# Substitutions in an antibody Fv against a MoaD/ThiS family protein

The surface this antibody covers on its target, a MoaD/ThiS family protein from Bacillales, spans several strands, their neighbouring loops and part of a helix. One part is largely hydrophobic, while another presents lysine, arginine and glutamine side chains. All structures and binding outcomes here are computed, not measured.

Target: MVIKVFATFRQIVKGKQVSVEFKDGQTIGQLLQSLIEQFPAFQNELFDEENQLHQHVHVFINGKNIIHGQGLDTILSETDEVALIPPVGGG

Starting design: VH: QVQLVQSGAEVKKPGASVKVSCKASGYTFGTDEIHWVRQAPGQGLEWMGWILPEFGLTNYAQKVQGRVTMTADTSTSTAYMDLRSLRSDDTAVYYCARDSFLISLDVWGQGTTVTVSS VL: DIVMTQTPLSLSVTPGQPASISCKSSQSLVSPNGFTYLYWYLQKPGQPPQLLIYEVSNRFSGVPDRFSGSGSGTDFTLKISRVEAEDVGIYYCMQDKVDTLTFGQGTKVEIK

Predicted structure:
């Protein structure tokens, strides 16, 4: 599965997207763990010390933020479009 | 059908500003970047920057940094490019283009001609 | 910024003959995940640019199979197997690695 990344996340992957291992029926939370296995820097960029998704890190599936649905438990299919946006500050 | 429709031609004097609009239709506006690319008469394509409309996140080309502001209004599905302190070498056709998931600039606006002359 | 250099800058081609355009980048366009951020556009006279090829070799929807892209790393090629009158225009390579985009100078293709 391919994850589109933005802003400072692009500096981690040195590109605009990253391909990660995916099995149909996995959750977005499981996909993010696979991302961290490839790019360990994402551990602290995505999750706090309590292993909660950082406030203001945004995860989109097909243009919809996961906070308006099942959060990290949202189930993915192979055709879903996943985007990660880091915290955005003033200008 | 995905479309980007731009505002009409503009004639400006040096030192003025111009704001070009780019109205999107046929897709969910917000999480695809809108890029702005210009082309001076008889010249190649020059990238100016992008905006991520949902968050107002921008990145500007160094040549126009400090003179350009890109904004978006998700309620009207419209992106804007505001270029200030115009010079004669800003005379160009200005395009908006959508950066779609994994494909890059797949849909372009029709272009907006901006002429800067004294 | 990554500099994109096209050669030749102009081509005059007999209809039905092949054409080939080279594009070289000043830096590798490959990401750590193997993606290569190289694209080809055609700007027909009086029109905005249109996407032909994405990620080196993938034809965009509706692009005829006489267009093909190849290359790796820093060296890329667009080929037209048999040039037709509708292929006239200026061809641009482009990179969008990370946050900045740069275009090649353009290659004007004409029918002779």
């Amino acid at each position: 599965m391919v994850i589109k990344v933005f802003a400072t996340f692009r500096q981690i992957v040195k590109g605009k997207q990253v391909s990660v291992e995916f099995k149909d029926g996995q959750t977005i939370g499981q996909l993010l763990q696979s991302l961290i296995e490839q790019f360990p820097a994402f551990q602290n960029e995505l999750f706090d010390e309590e292993n909660q998704l950082h406030q203001h890190v945004h995860v989109f599936i097909n243009g919809k933020n996961i906070i308006h649905g099942q959060g990290l438990d949202t189930i993915l299919s192979e055709t879903d479009e996943v985007a990660l946006i880091p915290p955005v500050g003033g200008g | 059908q995905v479309q980007l429709v731009q505002s009409g031609a503009e004639v400006k004097k040096p030192g003025a500003s111009v704001k070009v609009s780019c109205k999107a239709s046929g897709y969910t506006f917000g999480t695809d970047e809108i890029h702005w690319v210009r082309q001076a008469p008889g010249q190649g394509l020059e990238w100016m920057g992008w905006i991520l409309p949902e968050f107002g996140l921008t990145n500007y080309a160094q040549k126009v940094q400090g003179r350009v502001t890109m904004t978006a209004d998700t309620s009207t599905s419209t992106a804007y490019m505001d270029l200030r302190s115009l010079r004669s070498d800003d005379t160009a056709v200005y395009y908006c283009a959508r950066d779609s998931f994994l494909i890059s600039l797949d849909v372009w606006g029709q272009g907006t001609t901006v002429t800067v002359s004294s | 910024d990554i500099v994109m250099t096209q050669t030749p800058l102009s081509l005059s081609v007999t209809p039905g003959q092949p054409a080939s355009i080279s594009c070289k980048s000043s830096q590798s366009l490959v990401s750590p995940n193997g993606f290569t951020y190289l694209y080809w556009y055609l700007q027909k006279p009086g029109q905005p640019p249109q996407l032909l090829i994405y990620e080196v070799s993938n034809r965009f929807s509706g692009v005829p199979d006489r267009f093909s892209g190849s290359g790796s790393g820093t060296d890329f090629t667009l080929k037209i197997s048999r040039v037709e009158a509708e292929d006239v225009g200026i061809y641009y390579c482009m990179q969008d690695k990370v946050d900045t985009l740069t275009f090649g100078q353009g290659t004007k293709v004409e029918i002779k």

Binder residues carry H: for the heavy chain or L: for the light chain, and target residues have no prefix. Numbering is sequential along each chain.

## H:E33F and L:Y37E

H:E33 rests against F6 and forms a salt bridge with R10. L:Y37 lies along G15, K16 and Q17, hydrogen bonding to the last two. If both are replaced, the starting design is predicted to remain by far the better binder.

H:F33 touches F6 and R10 but cannot pair charges, and L:E37 keeps only a bond to Q17. Either loss could contribute.

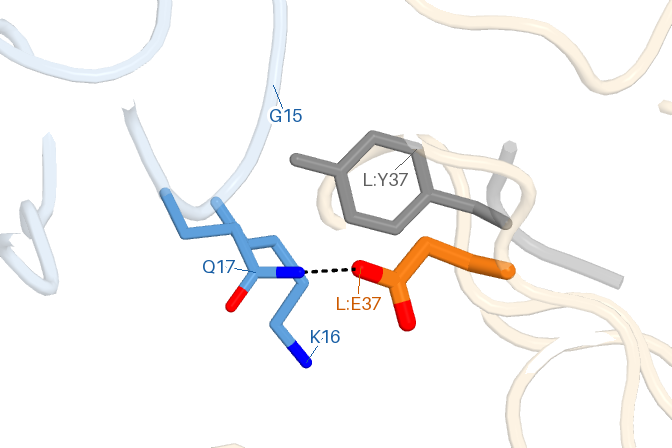
L:Y37E beside G15, K16 and Q17, with the old side chain gray, the new one orange and target residues blue. These views use one predicted model apiece and draw its polar contacts as dashes; the description keeps to bonds found in a majority of the models.

## H:S100A and L:Y37L

H:S100 only grazes K4, while L:Y37 covers G15 to Q17. Carrying alanine and leucine there, the binder roughly matches the start in predicted binding, so the start stays.

The leucine merely brushes Q17, and H:D99 gains a salt bridge with K4. The tyrosine's bonds may be dispensable, or their loss offset.

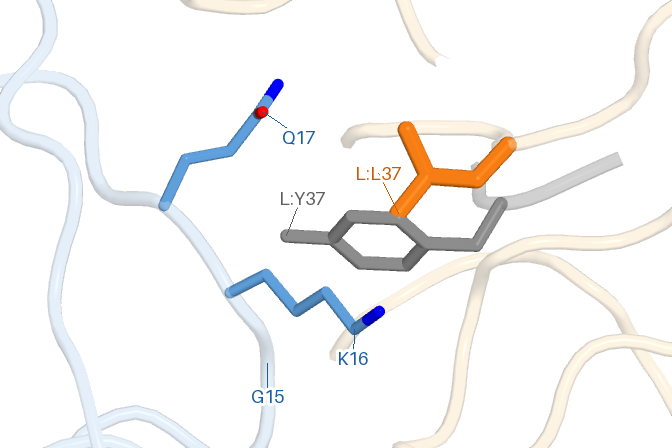
L:Y37L beside G15, K16 and Q17.

## L:V98L and L:D99N

In CDR-L3, both original residues make only glancing contact around R10 and Q11. This variant is predicted to bind better, and both substitutions are carried forward.

L:L98 settles against R10 and K14, while L:N99 hydrogen bonds to R10 and the A7 backbone. Longer reach and an amide that can donate hydrogen bonds plausibly tighten the fit.

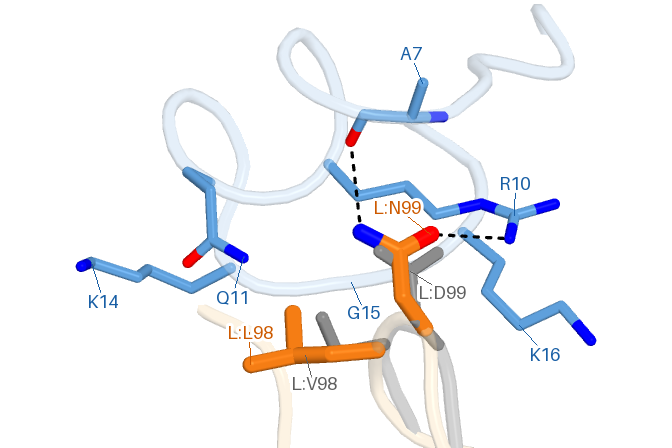
L:V98L and L:D99N near A7, R10, Q11 and K14.

## H:L52V and H:D99N

H:L52 contacts F6 and I85, and H:D99 pairs with K16. If these substitutions go ahead, predicted binding about equals that of the best design so far, so neither is kept.

The valine no longer reaches I85 and the salt bridge disappears, but new backbone bonds from H:S100 and H:F101 to K4 may compensate.

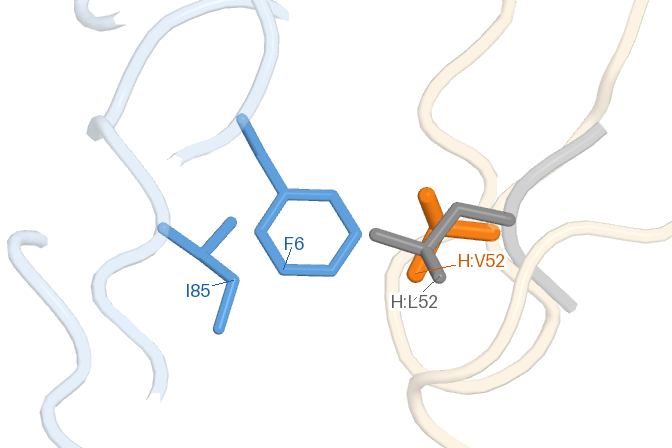
H:L52V beside F6 and I85.

## H:T31I and L:L101A

H:T31 in CDR-H1 touches F60, whereas L:L101 has no lasting target contact. With both replaced, the binder is expected to outperform the best design so far, and the pair is kept.

H:I31 reaches I85 as well as F60, and a nonpolar side chain probably suits this hydrophobic patch. L:A101 stays off the target, though an indirect contribution is possible.

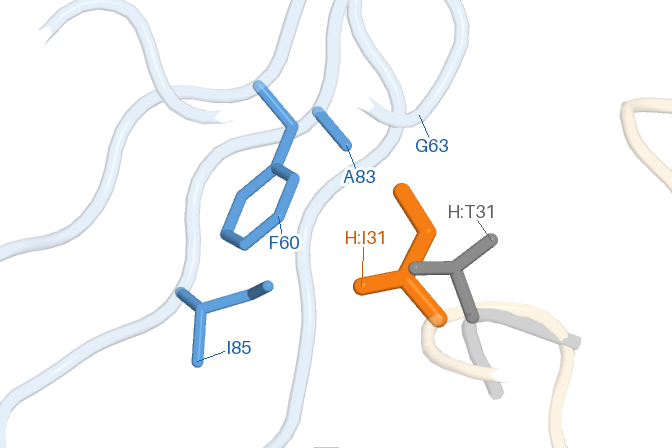
H:T31I with F60, G63, A83 and I85.

## H:S100D and L:Y37T

H:S100 brushes K4, and L:Y37 lines G15 to Q17. The variant binds about as well in the prediction and is set aside.

The threonine loses steady contact, while H:D100 and H:F101 form backbone bonds to K4. Again, CDR-H3 may make up for the missing tyrosine.

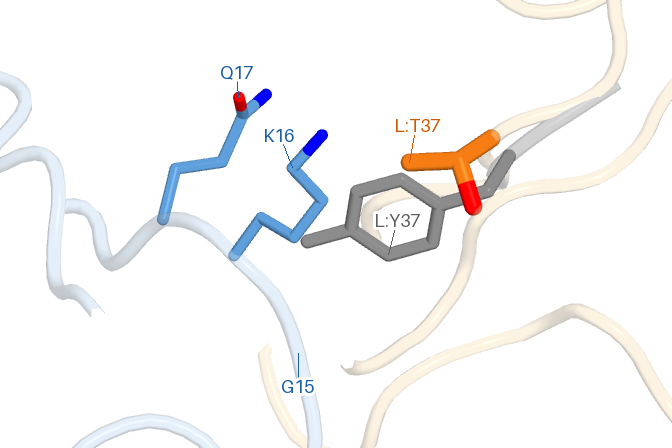
L:Y37T beside G15, K16 and Q17.

## H:I31T and L:N99D

H:I31 sits against F60 and I85, and L:N99 bonds to A7 and R10. If both return to their starting identities, the best design so far is predicted to stay the better binder.

The I85 contacts of positions H:31 and H:52 vanish, as does the A7 bond. A salt bridge from L:D99 to R10 apparently fails to repay these losses.

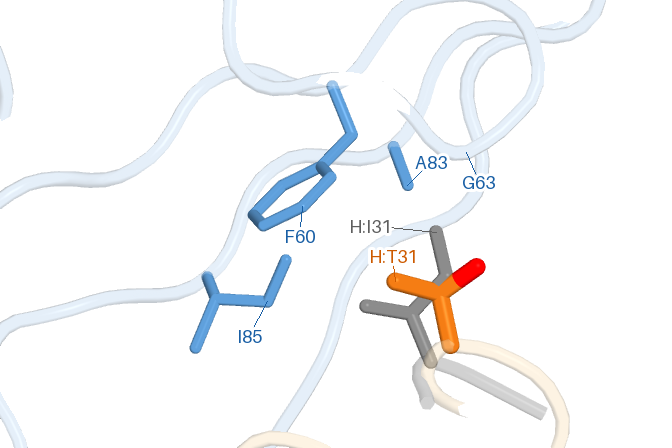
H:I31T with F60, G63, A83 and I85.

## H:E33D and H:E54M

H:E33 meets F6 and R10, while H:E54 skims F60. The binder carrying both substitutions underperforms the best design so far in modelled binding.

The shorter aspartate keeps the R10 salt bridge but leaves F6, and methionine gains contact with F60. Charge alone may not suffice at H:33, although the methionine could also be responsible.

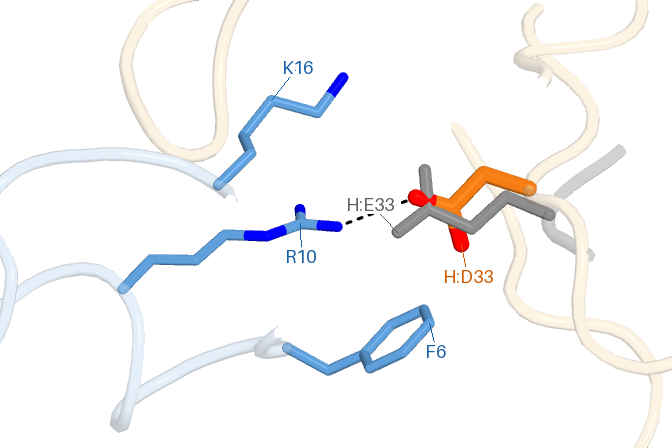
H:E33D with F6, R10 and K16.

## H:F55Y and H:L57M

In CDR-H2, H:F55 nestles among H58, F60, I85 and V88, and H:L57 touches V88. This variant is predicted to bind better and becomes the best design so far.

Tyrosine preserves the ring's contacts and adds a hydrogen bond to H58, while flexible methionine spans A7 and V88. Together they seem to extend the interface without giving anything up.

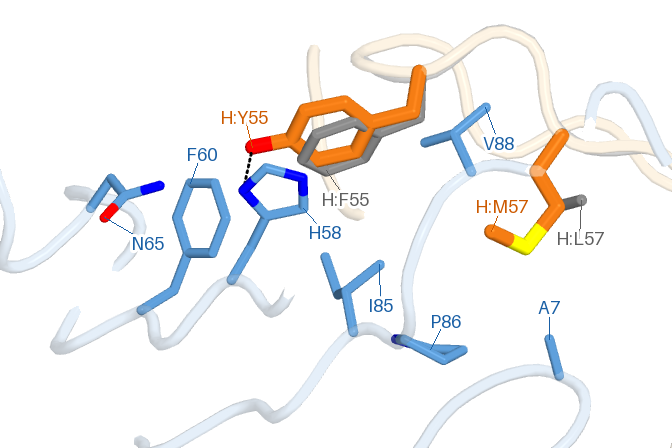
H:F55Y and H:L57M with A7, H58, F60, I85 and V88.

## H:E33P and H:F101Y

H:E33 engages F6 and R10, and H:F101 in CDR-H3 lies against K4 and E81. If both change, the best design so far is expected to remain much the stronger binder.

The variant's placement is too uncertain for contacts to explain this. Proline removes a charge and restricts the backbone, but its effect cannot be separated from the tyrosine's.

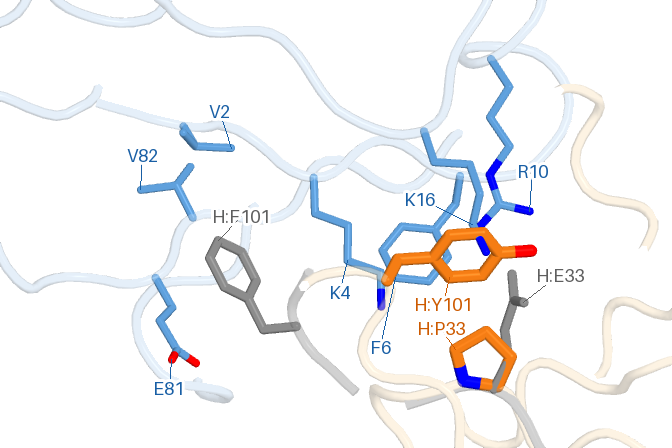
H:F101Y and H:E33P laid onto the earlier design's pose, near K4, F6, R10 and E81.

## H:F101K and L:Y37Q

The H:F101 ring meets K4 and E81, and the L:Y37 ring covers G15 to Q17. With lysine and glutamine instead, the binder falls far below the best design so far in predicted binding.

L:Q37 retains G15 and K16. H:K101 pairs with E81 but leaves K4, which also loses its salt bridge to H:D99. Despite new salt bridges elsewhere, lysine may be a poor substitute for a ring beside the positive K4.

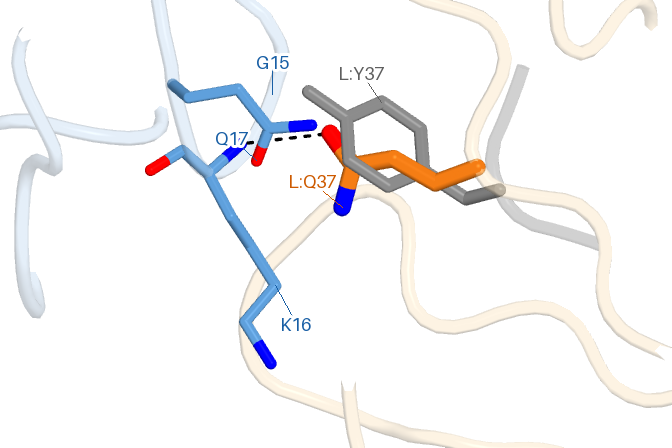
L:Y37Q beside G15, K16 and Q17.

## H:T58L and L:N99Y

H:T58 makes no stable contact, while L:N99 bonds to A7 and R10. The variant is computed to bind worse and is dropped.

H:L58 remains off the target. The tyrosine keeps the A7 bond, adds packing and trades the R10 bond for one to Q11, while H:E33 loses F6. Its bulk may disturb the neighbouring fit.

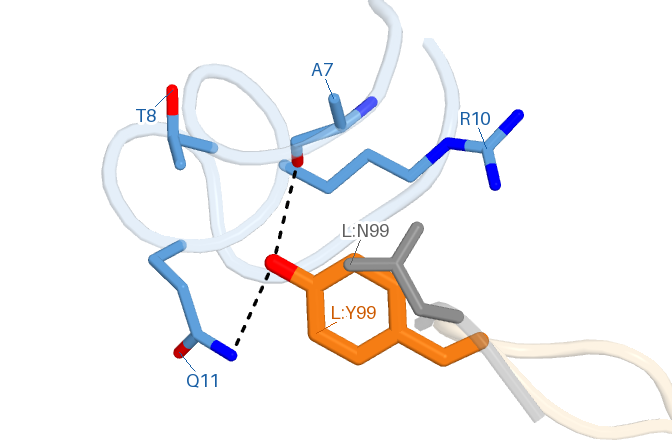
L:N99Y with A7, T8, R10 and Q11.

## H:D99N and L:F35V

H:D99 now pairs with K4 and K16, and L:F35 in CDR-L1 covers V2, Q17 and V18. If both are substituted, the best design so far is roughly matched in predicted binding and stays in place.

Those salt bridges go, the valine touches only Q17, and L:Y37 releases Q17. New contacts from H:F101 to K4 and V82, and from H:Y55 to N65, may balance this.

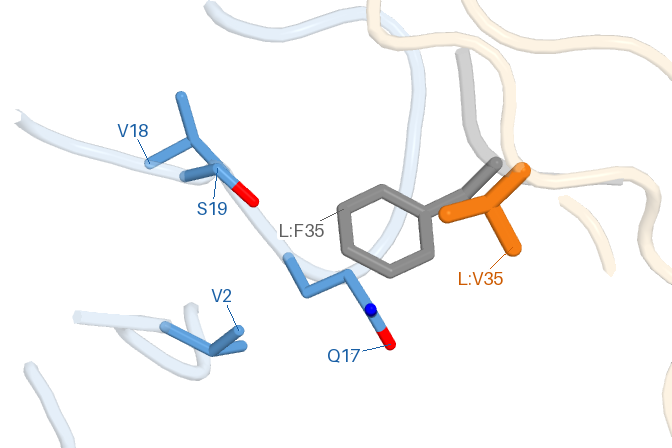
L:F35V with V2, Q17, V18 and S19.

## H:F101N and L:P32T

H:F101 leans on K4 and E81, and L:P32 on K14. Carrying these two substitutions, the binder is predicted to underperform the best design so far by a wide margin.

H:N101 bonds to E81 and L:T32 to the V13 backbone, but H:I31 loses I85, H:Y55 its H58 bond and H:D99 its K4 salt bridge. The new polar bonds apparently cannot replace the original packing.

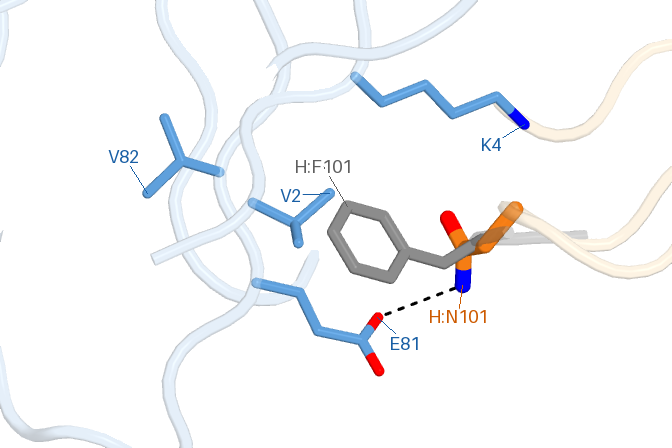
H:F101N with V2, K4, E81 and V82.

## H:W50Y and H:S104Q

H:W50 lightly touches A7 and R10, and H:S104 just reaches K16. The variant is expected to bind about as well and is not adopted.

H:Y50 hydrogen bonds to R10 and H:Q104 to K16, while H:D99 loses its K4 salt bridge. Such new bonds may gain little because they replace bonds to water.

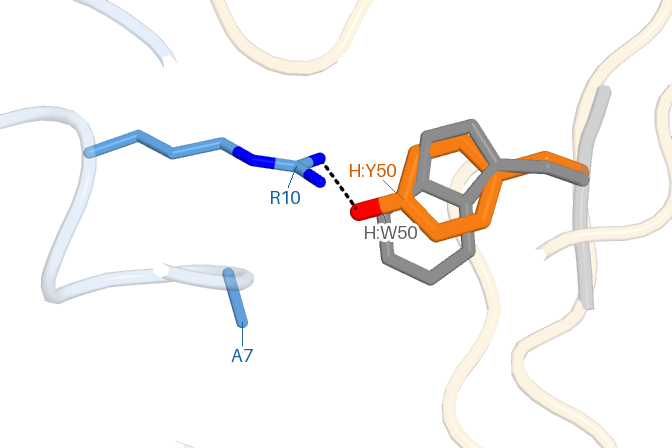
H:W50Y beside A7 and R10.

## H:L52Y and L:N33M

H:L52 fits against F6 and I85, and L:N33 against V18. If both are enlarged, the best design so far is predicted to remain far stronger.

H:Y52 keeps the same partners and L:M33 extends to S19 and F39, but H:I31 and H:Y55 both lose I85. The tyrosine may crowd its neighbours, though the methionine's part is unresolved.

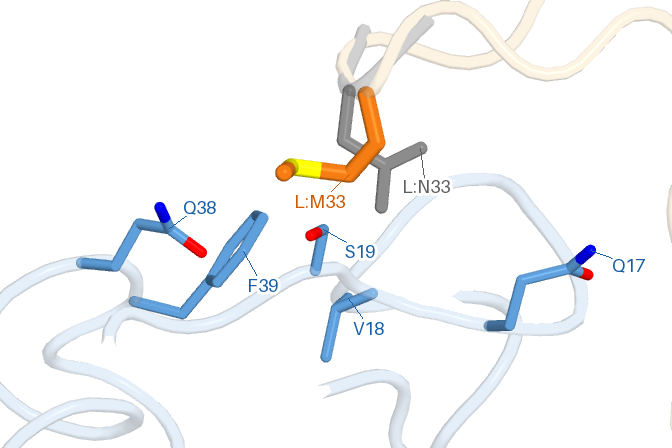
L:N33M near V18, S19 and F39.

## The resulting design

The best design overall carries H:T31I, H:F55Y, H:L57M, L:V98L, L:D99N and L:L101A. It is predicted to bind far better than the start, with a confidently modelled interface.

Final design: VH: QVQLVQSGAEVKKPGASVKVSCKASGYTFGIDEIHWVRQAPGQGLEWMGWILPEYGMTNYAQKVQGRVTMTADTSTSTAYMDLRSLRSDDTAVYYCARDSFLISLDVWGQGTTVTVSS VL: DIVMTQTPLSLSVTPGQPASISCKSSQSLVSPNGFTYLYWYLQKPGQPPQLLIYEVSNRFSGVPDRFSGSGSGTDFTLKISRVEAEDVGIYYCMQDKLNTATFGQGTKVEIK

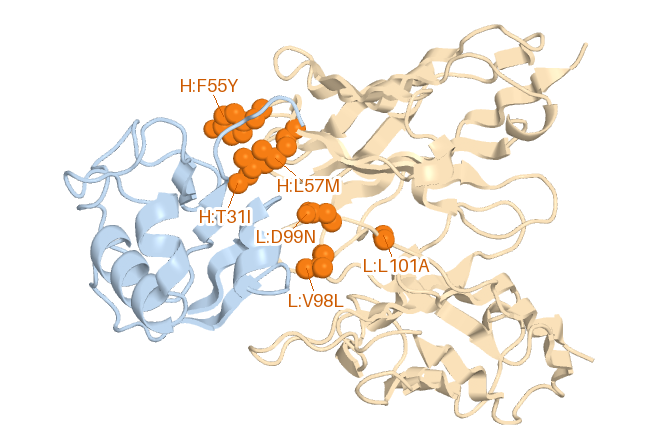
The whole complex, with the target pale blue, the binder pale orange and side chains that differ from the start as orange spheres.

## What this target wants from a binder

Because the substitutions come in pairs, single-position preferences are inferences. Over F6, F60, I85 and V88, the predictions favor fitted hydrophobic side chains: isoleucine at H:31, leucine at H:52, methionine at H:57, and a tyrosine at H:55 that also bonds to H58. Around R10, they favor glutamate at H:33, long enough to touch F6 too, with leucine at L:98 and a compact amide at L:99. Against K4 and E81 they favor phenylalanine at H:101.

Every variant replacing H:E33 or H:F101 is predicted to bind worse, whereas L:Y37 and H:D99 can give up their bonds in some pairings at little predicted cost. The predictions also discourage bulky rings at H:52 and L:99, and new polar contacts bought at the expense of existing packing.